# Nanobody variants against an ABM domain-containing protein

The surface this nanobody covers on its target, an ABM domain-containing protein, brings together a helical face, a strand near the C-terminus and a loop at the N-terminus. All structures and binding outcomes here are predictions from modelled complexes, not measurements.

Target sequence: MPQEKMPQVSDKELMMSNTLMIQPKYREEFLMELREILPQARRLEACISLEVGEVADQPGMFVLSERWRNGNEYLNEILQLPFYQRYLERSKPFYAVPRAVLVLTSI

Starting binder sequence: QWQLVESGGGLVQAGGSLRLSCTASGFTVSKVRMGWYRQTAGNEREWVAVILTEGSREYADSVKGRFTISRDNAKNTVYLQMNSLKPEDTAVYYCAALDLTTLEWSWGQGTPVTVSS

Structure prediction before any mutation:
């Protein structure tokens, strides 16, 4: 099996890019879910920033730019919050392909 | 597909110890973030412990000094050694694996732990 580097996350700030490819027939339903979760996530003290855009002229392709104050806190606790898990479960059927997450090193 | 099977739960007196096991198939435990969570009836799942791919370990404050997470790569198994157990540790314990590239969690069926006073 090919070896892939595993993303590394620590107690330091987490910077991620997250690309979502949404099936066209579910774009509006996905946008409803996205608009519901964004204010809730942005209000968390743990959230430094959370921005999302749709790629120009490519409906259904979204890129999120996320910064969280503590990467282990995000993965261990924030992802497990009920409103976050609800979003993940409700949005998963809308994806055309699995999420593509890149953990970034700040320049 | 990722599968996780927990074992080792049971009834134990306060002050006692238990060791939980979680055997994985479909992936290599040393290549993902592995963890233990617990849940009591009517409450949300609570983080307990995680072991990262490079081997560092993190614990919830409520279990620090009493619980130890470890893994055995040859057996593709993760353990939770629980010492000095208290009645408030009573819960169903779940093994979990996080695929960081998709942010997708995989869960076992859980193993019940009851700590009697």
């Amino acid at each position: 099996m090919p070896q892939e580097k595993m993303p590394q996350v620590s107690d330091k700030e987490l910077m991620m890019s997250n690309t979502l490819m949404i099936q066209p027939k579910y774009r509006e339903e996905f946008l409803m879910e996205l608009r519901e979760i964004l204010p809730q996530a942005r209000r968390l003290e743990a959230c430094i920033s959370l921005e999302v855009g749709e790629v120009a002229d490519q409906p259904g392709m979204f890129v999120l730019s996320e910064r969280w104050r503590n990467g282990n806190e995000y993965l261990n606790e924030i992802l497990q919050l009920p409103f976050y898990q609800r979003y993940l479960e409700r949005s998963k059927p809308f994806y055309a392909v699995p999420r593509a997450v890149l953990v970034l090193t700040s320049i | 597909q990722w599968q996780l099977v927990e074992s080792g739960g049971g009834l134990v007196q306060a002050g006692g110890s238990l060791r939980l096991s979680c055997t994985a198939s479909g992936f290599t435990v040393s290549k993902v973030r592995m963890g233990w969570y617990r849940q009591t009836a009517g409450n949300e799942r609570e983080w307990v412990a995680v072991i990262l791919t490079e081997g560092s370990r993190e614990y919830a404050d409520s279990v620090k000094g009493r619980f130890t997470i470890s893994r055995d790569n040859a057996k593709n198994t993760v353990y939770l050694q629980m010492n000095s157990l208290k009645p408030e540790d009573t819960a169903v314990y779940y093994c979990a694996a996080l695929d960081l590239t998709t942010l997708e969690w995989s869960w076992g069926q859980g193993t019940p732990v009851t700590v009697s006073s």

Residues are numbered sequentially along each chain, without an antibody numbering scheme. At the start, binder R33, Y37, W47 and L98 meet the helical face, CDR3 runs beside the strand at target V101, and binder T53 and L100 reach the loop. Each step alters the running best, initially the starting binder, and is compared with it.

## Step 1: E58A

Predicted binding by the E58A variant trails that of the running best. Binder E58, in CDR2, hydrogen-bonds to target N72 but lies near the like charge of target D11. With alanine, the complex cannot be modelled reliably. Removing the charge should ease repulsion, so the loss may reflect a side chain too short to reach N72.

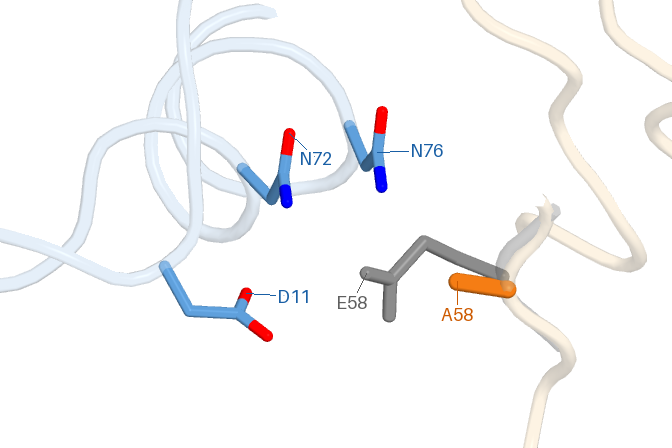
E58A laid onto the earlier pose, with the old side chain gray, the new one orange, and target D11, N72 and N76 blue. Each close-up shows one of several predicted models, with close polar atoms joined by dashes; the text counts only contacts that most of the models share.

## Step 2: T53Q and W105L

The T53Q, W105L variant is dropped, as it is predicted to bind the target worse. Binder T53 in CDR2 rests against target M6, while W105 in CDR3 only grazes target L75, L79 and Q80. One change lengthens a polar side chain and the other removes an aromatic ring. The variant's placement is uncertain, and neither change can be blamed alone.

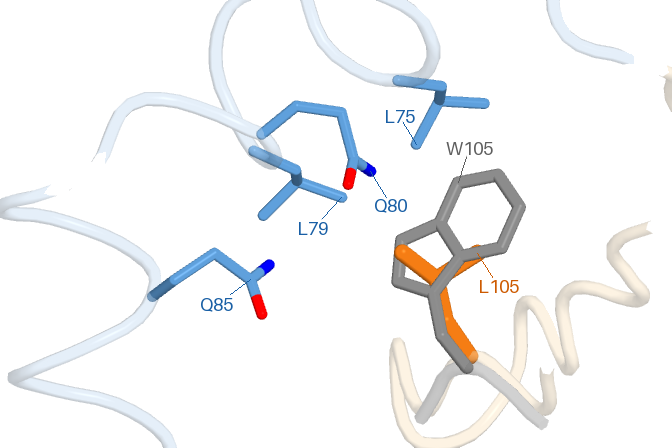
W105L beside target L75, L79, Q80 and Q85.

## Step 3: L103S

For L103S, computed affinity declines from the running best. Binder L103, in CDR3, lies against target R99 and V101. Serine is small and polar, so it probably cannot cover the valine and the hydrocarbon stem of the arginine as leucine does, although no dependable structure is available to show this.

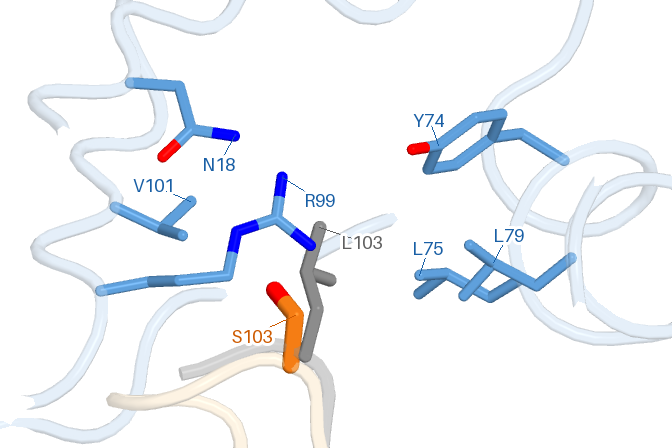
L103S laid onto the earlier pose, among target residues including L75, L79, R99 and V101.

## Step 4: R33K and L100V

The R33K, L100V variant is predicted to engage the target less strongly than the running best does. Binder R33, in CDR1, hydrogen-bonds to target N72 and N76 and leans on L75. Binder L100, in CDR3, nestles among target P7, V9, L75 and V103. Both changes preserve chemical class but shorten the reach, which may matter here. The model settles on no clear arrangement, and their effects cannot be separated.

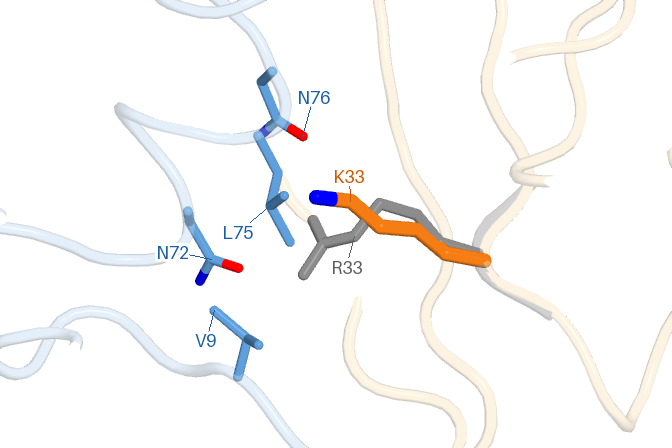
R33K laid onto the earlier pose, with target V9, N72, L75 and N76.

## Step 5: R33Y

If R33Y is introduced, the predicted verdict for binding is impairment. This change isolates the binder's arginine, whose guanidinium group can donate hydrogen bonds to target N72 and N76 together. A rigid ring ending in a hydroxyl is unlikely to reproduce that pattern, though the tyrosine's own contacts remain unresolved.

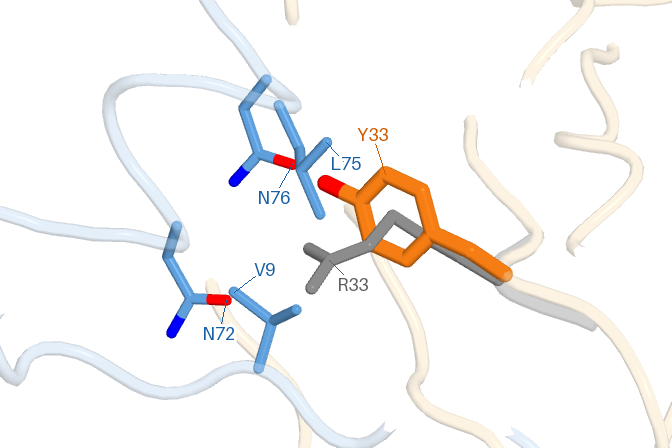
R33Y laid onto the earlier pose, with target V9, N72, L75 and N76.

## Step 6: T102D

Predicted binding by the T102D variant resembles that of the running best. Binder T102, in CDR3, brushes target P98, R99 and V101, and aspartate keeps only faint contact with R99 and V101. No salt bridge to the arginine appears, a reminder that a nearby opposite charge need not help. Threonine is retained.

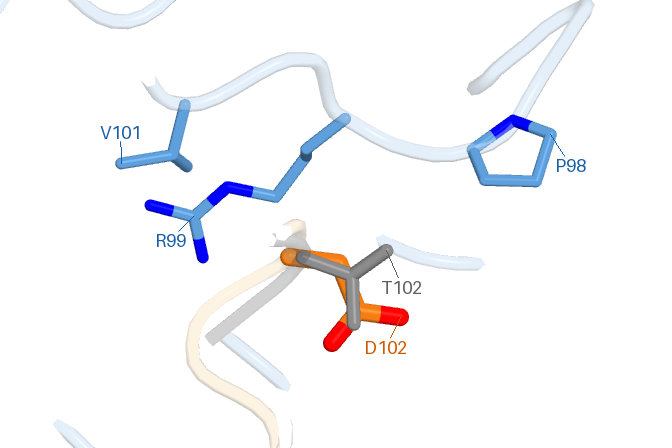
T102D beside target P98, R99 and V101.

## Step 7: T101V and W105A

The T101V, W105A variant is set aside, with weaker predicted binding. Binder T101, in CDR3, forms a backbone-to-backbone hydrogen bond with target V101, and binder W105 skims the helical face. Valine replaces a hydroxyl with a methyl group, while alanine removes the whole indole ring. No trustworthy complex emerges, and either change could be responsible.

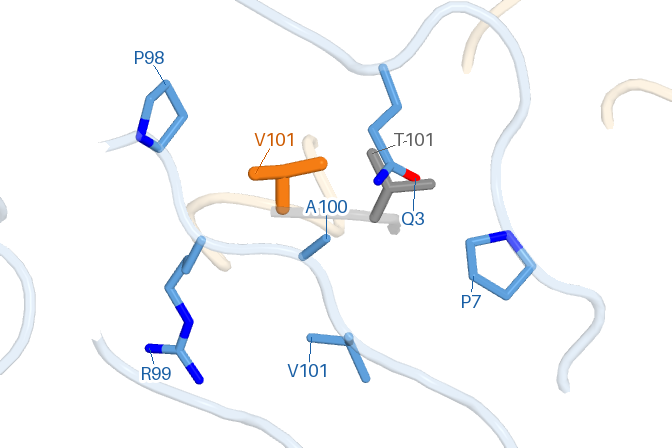
T101V among target Q3, P7, P98, R99, A100 and V101.

## Step 8: T53I

With T53I, modelled affinity falls below that of the running best. Binder T53 touches target M6, and isoleucine might seem a natural partner for methionine. Yet the variant cannot be placed with confidence. The hydroxyl or smaller size of threonine may matter, but the contacts do not explain the result.

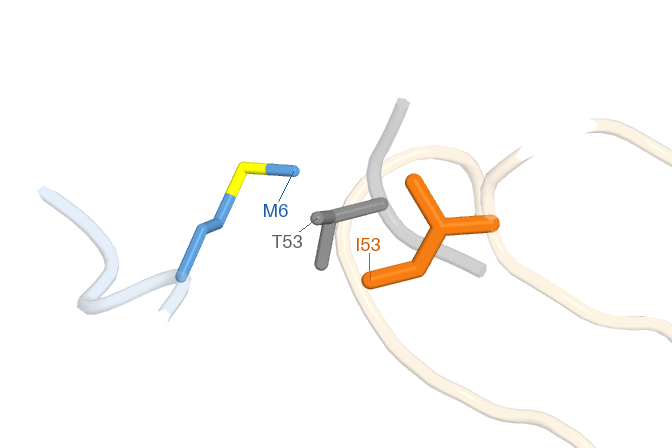
T53I next to target M6.

## Step 9: K31L

The K31L variant is predicted to engage the target far more strongly than the running best does. Binder K31, in CDR1, hardly reaches target M6. Leucine lies along target Q3, E4 and K5, and its backbone hydrogen-bonds to that of M6.

Nearby contacts shift too. Binder T53 moves from target M6 to K5, binder E54 meets target Q8, and binder T101 meets M6, while binder L100 loses target V9. Leucine plausibly lets the loop settle closer by offering a nonpolar surface and removing a positive charge near target K5. K31L is carried forward.

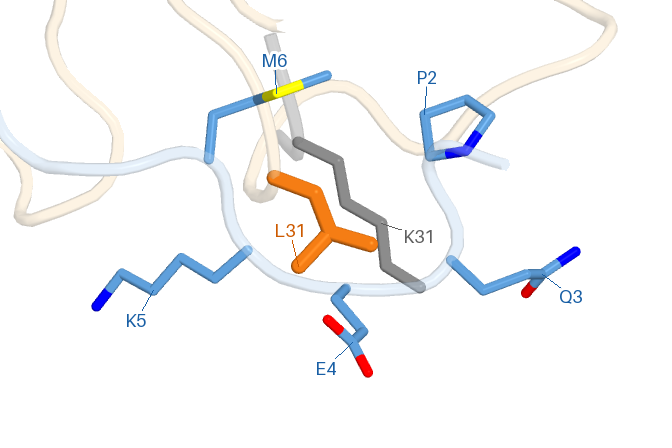
K31L beside target P2, Q3, E4, K5 and M6.

## Step 10: T101V

If T101V is introduced alone, the expected result is a large impairment of binding. In the running best, binder T101 touches target M6 and pairs its backbone with target V101. Valine is similar in shape and could in principle keep that bond, yet no convincing bound structure results. The contacts leave this loss unexplained.

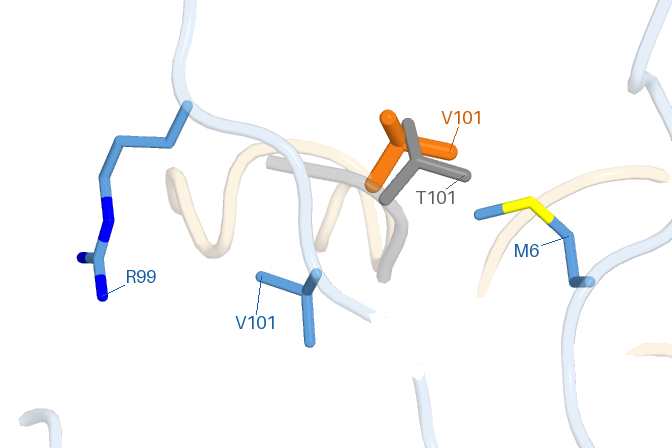
T101V with target M6, R99 and V101.

## Step 11: V50L

Computed binding by the V50L variant falls far behind that of the running best. Binder V50, in CDR2, sits against target N76, which binder R33, Y37 and W47 also contact in the starting complex. The longer leucine may crowd this cluster, although the variant's geometry is too uncertain to confirm it.

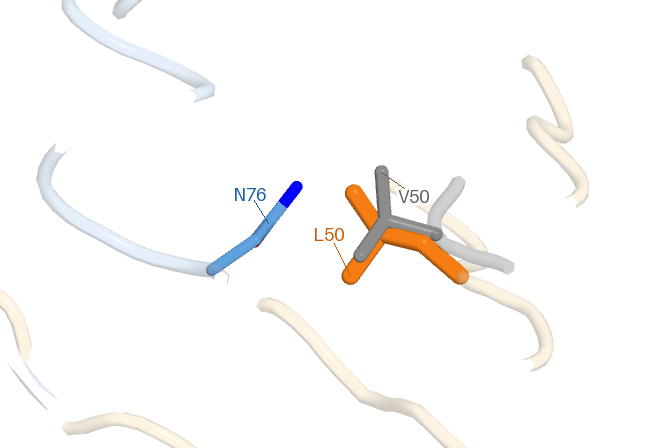
V50L next to target N76.

## Step 12: L31D

The L31D variant is dropped, being predicted to bind far worse. Binder L31 lies along target Q3 to K5 and bonds to the M6 backbone, whereas aspartate holds no lasting contact. Binder V32 also loses target M6, and binder T53 loses target K5. New contacts from binder Y37 to target N76, and from binder W105 to target L79 and Q80, do not compensate. Since lysine also ranks far below leucine, this position appears to favor a nonpolar side chain over either charge.

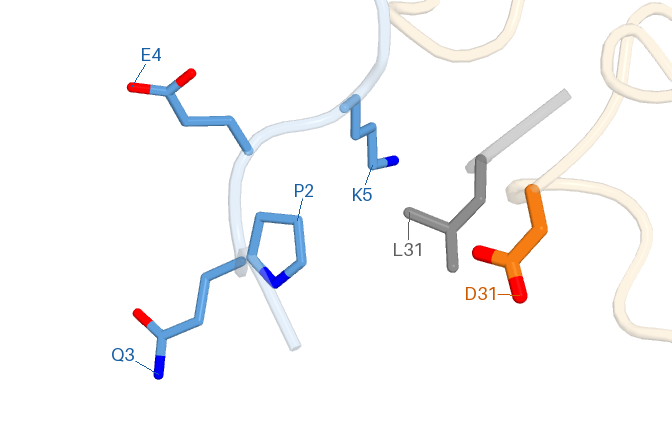
L31D beside target P2, Q3, E4 and K5.

## Step 13: L31D and L52M

For L31D with L52M, predicted affinity declines steeply from the running best. Binder L31 holds the target's loop, while L52, in CDR2, only skirts target V9 and N72. The pair yields no well-defined complex. L31D alone suffices for a large loss, so the flexible methionine evidently offers no rescue, but its own effect is unknown.

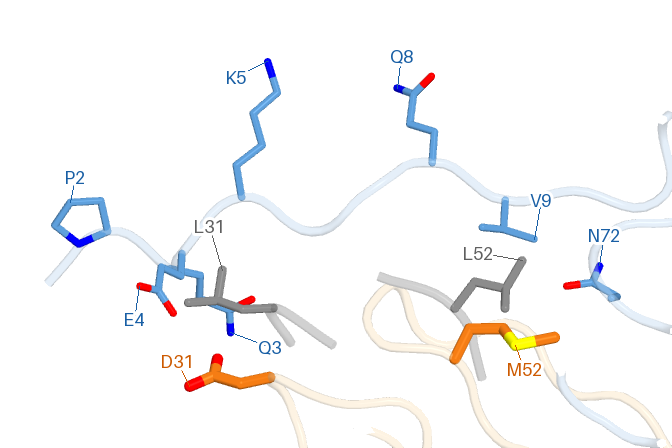
L31D and L52M with target P2 to K5, Q8, V9 and N72.

## Step 14: T102Y

The T102Y variant is modelled as engaging the target far less strongly than the running best does. Tyrosine turns a glancing contact with target P98 into real packing, but neighboring binder T101 loses target M6. Because the small aspartate is tolerated in step 6, the bulky ring may be shifting CDR3. A local gain in contact can thus accompany an overall loss.

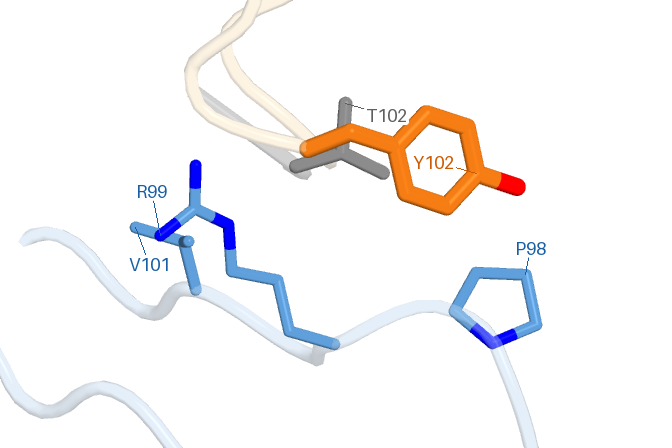
T102Y beside target P98, R99 and V101.

## Step 15: V32G and L52K

If V32G and L52K are introduced, binding is predicted to be severely impaired. Binder V32, in CDR1, presses on target M6, and glycine removes that side chain while loosening the backbone. Lysine brings a charge to where binder L52 lightly meets target V9 and N72. Either could be costly, and the poorly determined complex cannot distinguish them.

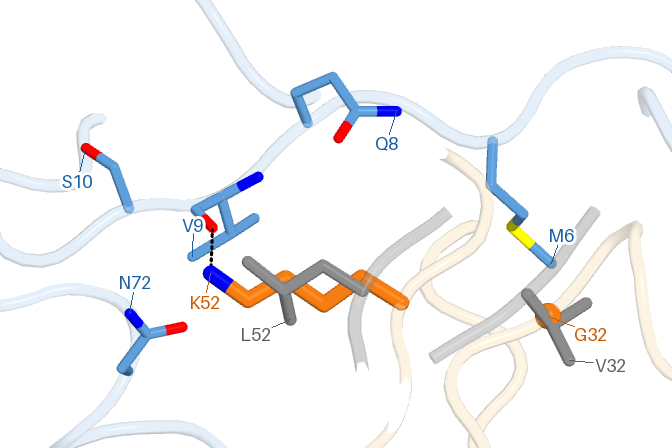
V32G and L52K with target M6, Q8, V9, S10 and N72.

## Step 16: R33K and L100I

Predicted binding by the R33K, L100I variant trails the running best by a wide margin. Binder R33 now hydrogen-bonds to the target V9 backbone as well as N72 and N76, linking loop and helix. Binder L100 fits among target M6, P7, L75 and V103. Lysine lacks arginine's forked head, and isoleucine branches closer to the backbone than leucine. No reliable placement is found. R33K is shared with step 4, which casts suspicion on it without isolating it.

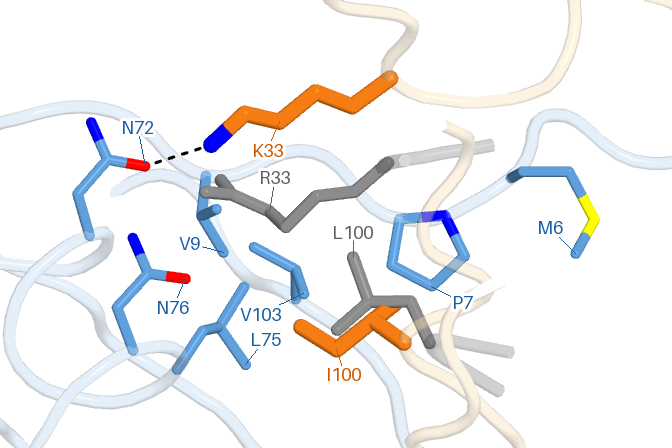
R33K and L100I with target M6, P7, V9, N72, L75, N76 and V103.

## Step 17: E58Y

The E58Y variant is a keeper, predicted to bind the target better. Binder E58 touches target N72 while holding its negative charge near target D11. Tyrosine rests against both. Taken with the loss for alanine, made on the starting binder, this suggests that removing the charge helps when the replacement is large enough to maintain contact. E58Y joins K31L in the running best.

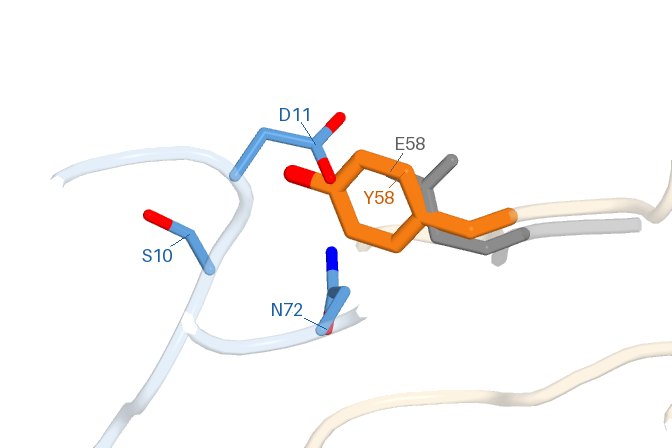
E58Y beside target S10, D11 and N72.

## Step 18: T101W and W105F

For T101W with W105F, computed affinity improves over the running best. Binder W101 keeps the backbone bond to target V101 and adds packing against target E4, M6 and P7, a span that valine presumably cannot cover. Binder W105 hydrogen-bonds to the target L75 backbone in the running best, whereas F105 lies against target L79.

Elsewhere, binder V50 loses target N76, binder L52 loses target Q8, and binder E54 loses a hydrogen bond to Q8. Neither change is tested alone, so the credit belongs to the pair, and both are carried forward.

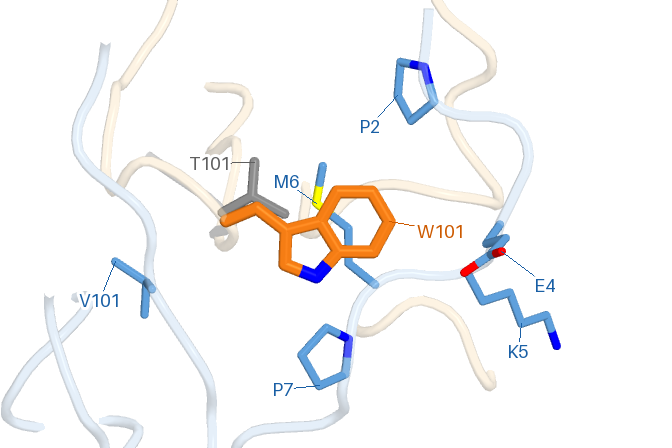
T101W with target P2, E4, K5, M6, P7 and V101.

## The overall best design

The best design carries K31L, E58Y, T101W and W105F. Its predicted binding is far better than that of the starting binder, and its interface is modelled with confidence.

Final binder sequence: QWQLVESGGGLVQAGGSLRLSCTASGFTVSLVRMGWYRQTAGNEREWVAVILTEGSRYYADSVKGRFTISRDNAKNTVYLQMNSLKPEDTAVYYCAALDLWTLEFSWGQGTPVTVSS

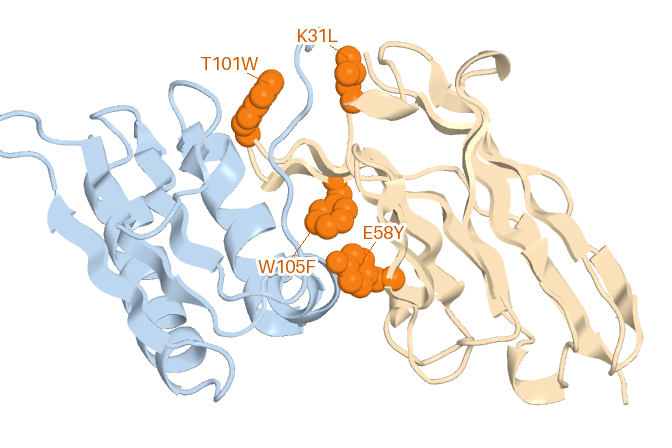
The final complex, with the target pale blue, the binder pale orange, and side chains that differ from the start as orange spheres.

## What this target wants from a binder

Along the target's N-terminal loop, especially around M6, the predictions favor nonpolar binder side chains: leucine at 31, with V32, L100 and W101 also in contact. Backbone hydrogen bonds from binder 31 to target M6 and from binder 101 to target V101 tie the binder to both loop and strand, and hydrophobic L103 covers the strand. Tryptophan at 101 is supported in combination with phenylalanine at 105.

On the helical face, the predictions favor arginine at binder 33 for hydrogen bonds to target N72 and N76, supported by binder Y37, W47, L98 and W107. At binder 58, they prefer a large, neutral tyrosine beside target D11.

They disfavor a charge at binder 31, tyrosine at 33 or 102, alanine at 58 and serine at 103. Even the mild-looking V50L, T53I and T101V lower predicted binding, so similarity in size or shape is a poor guide to a safe change at this interface.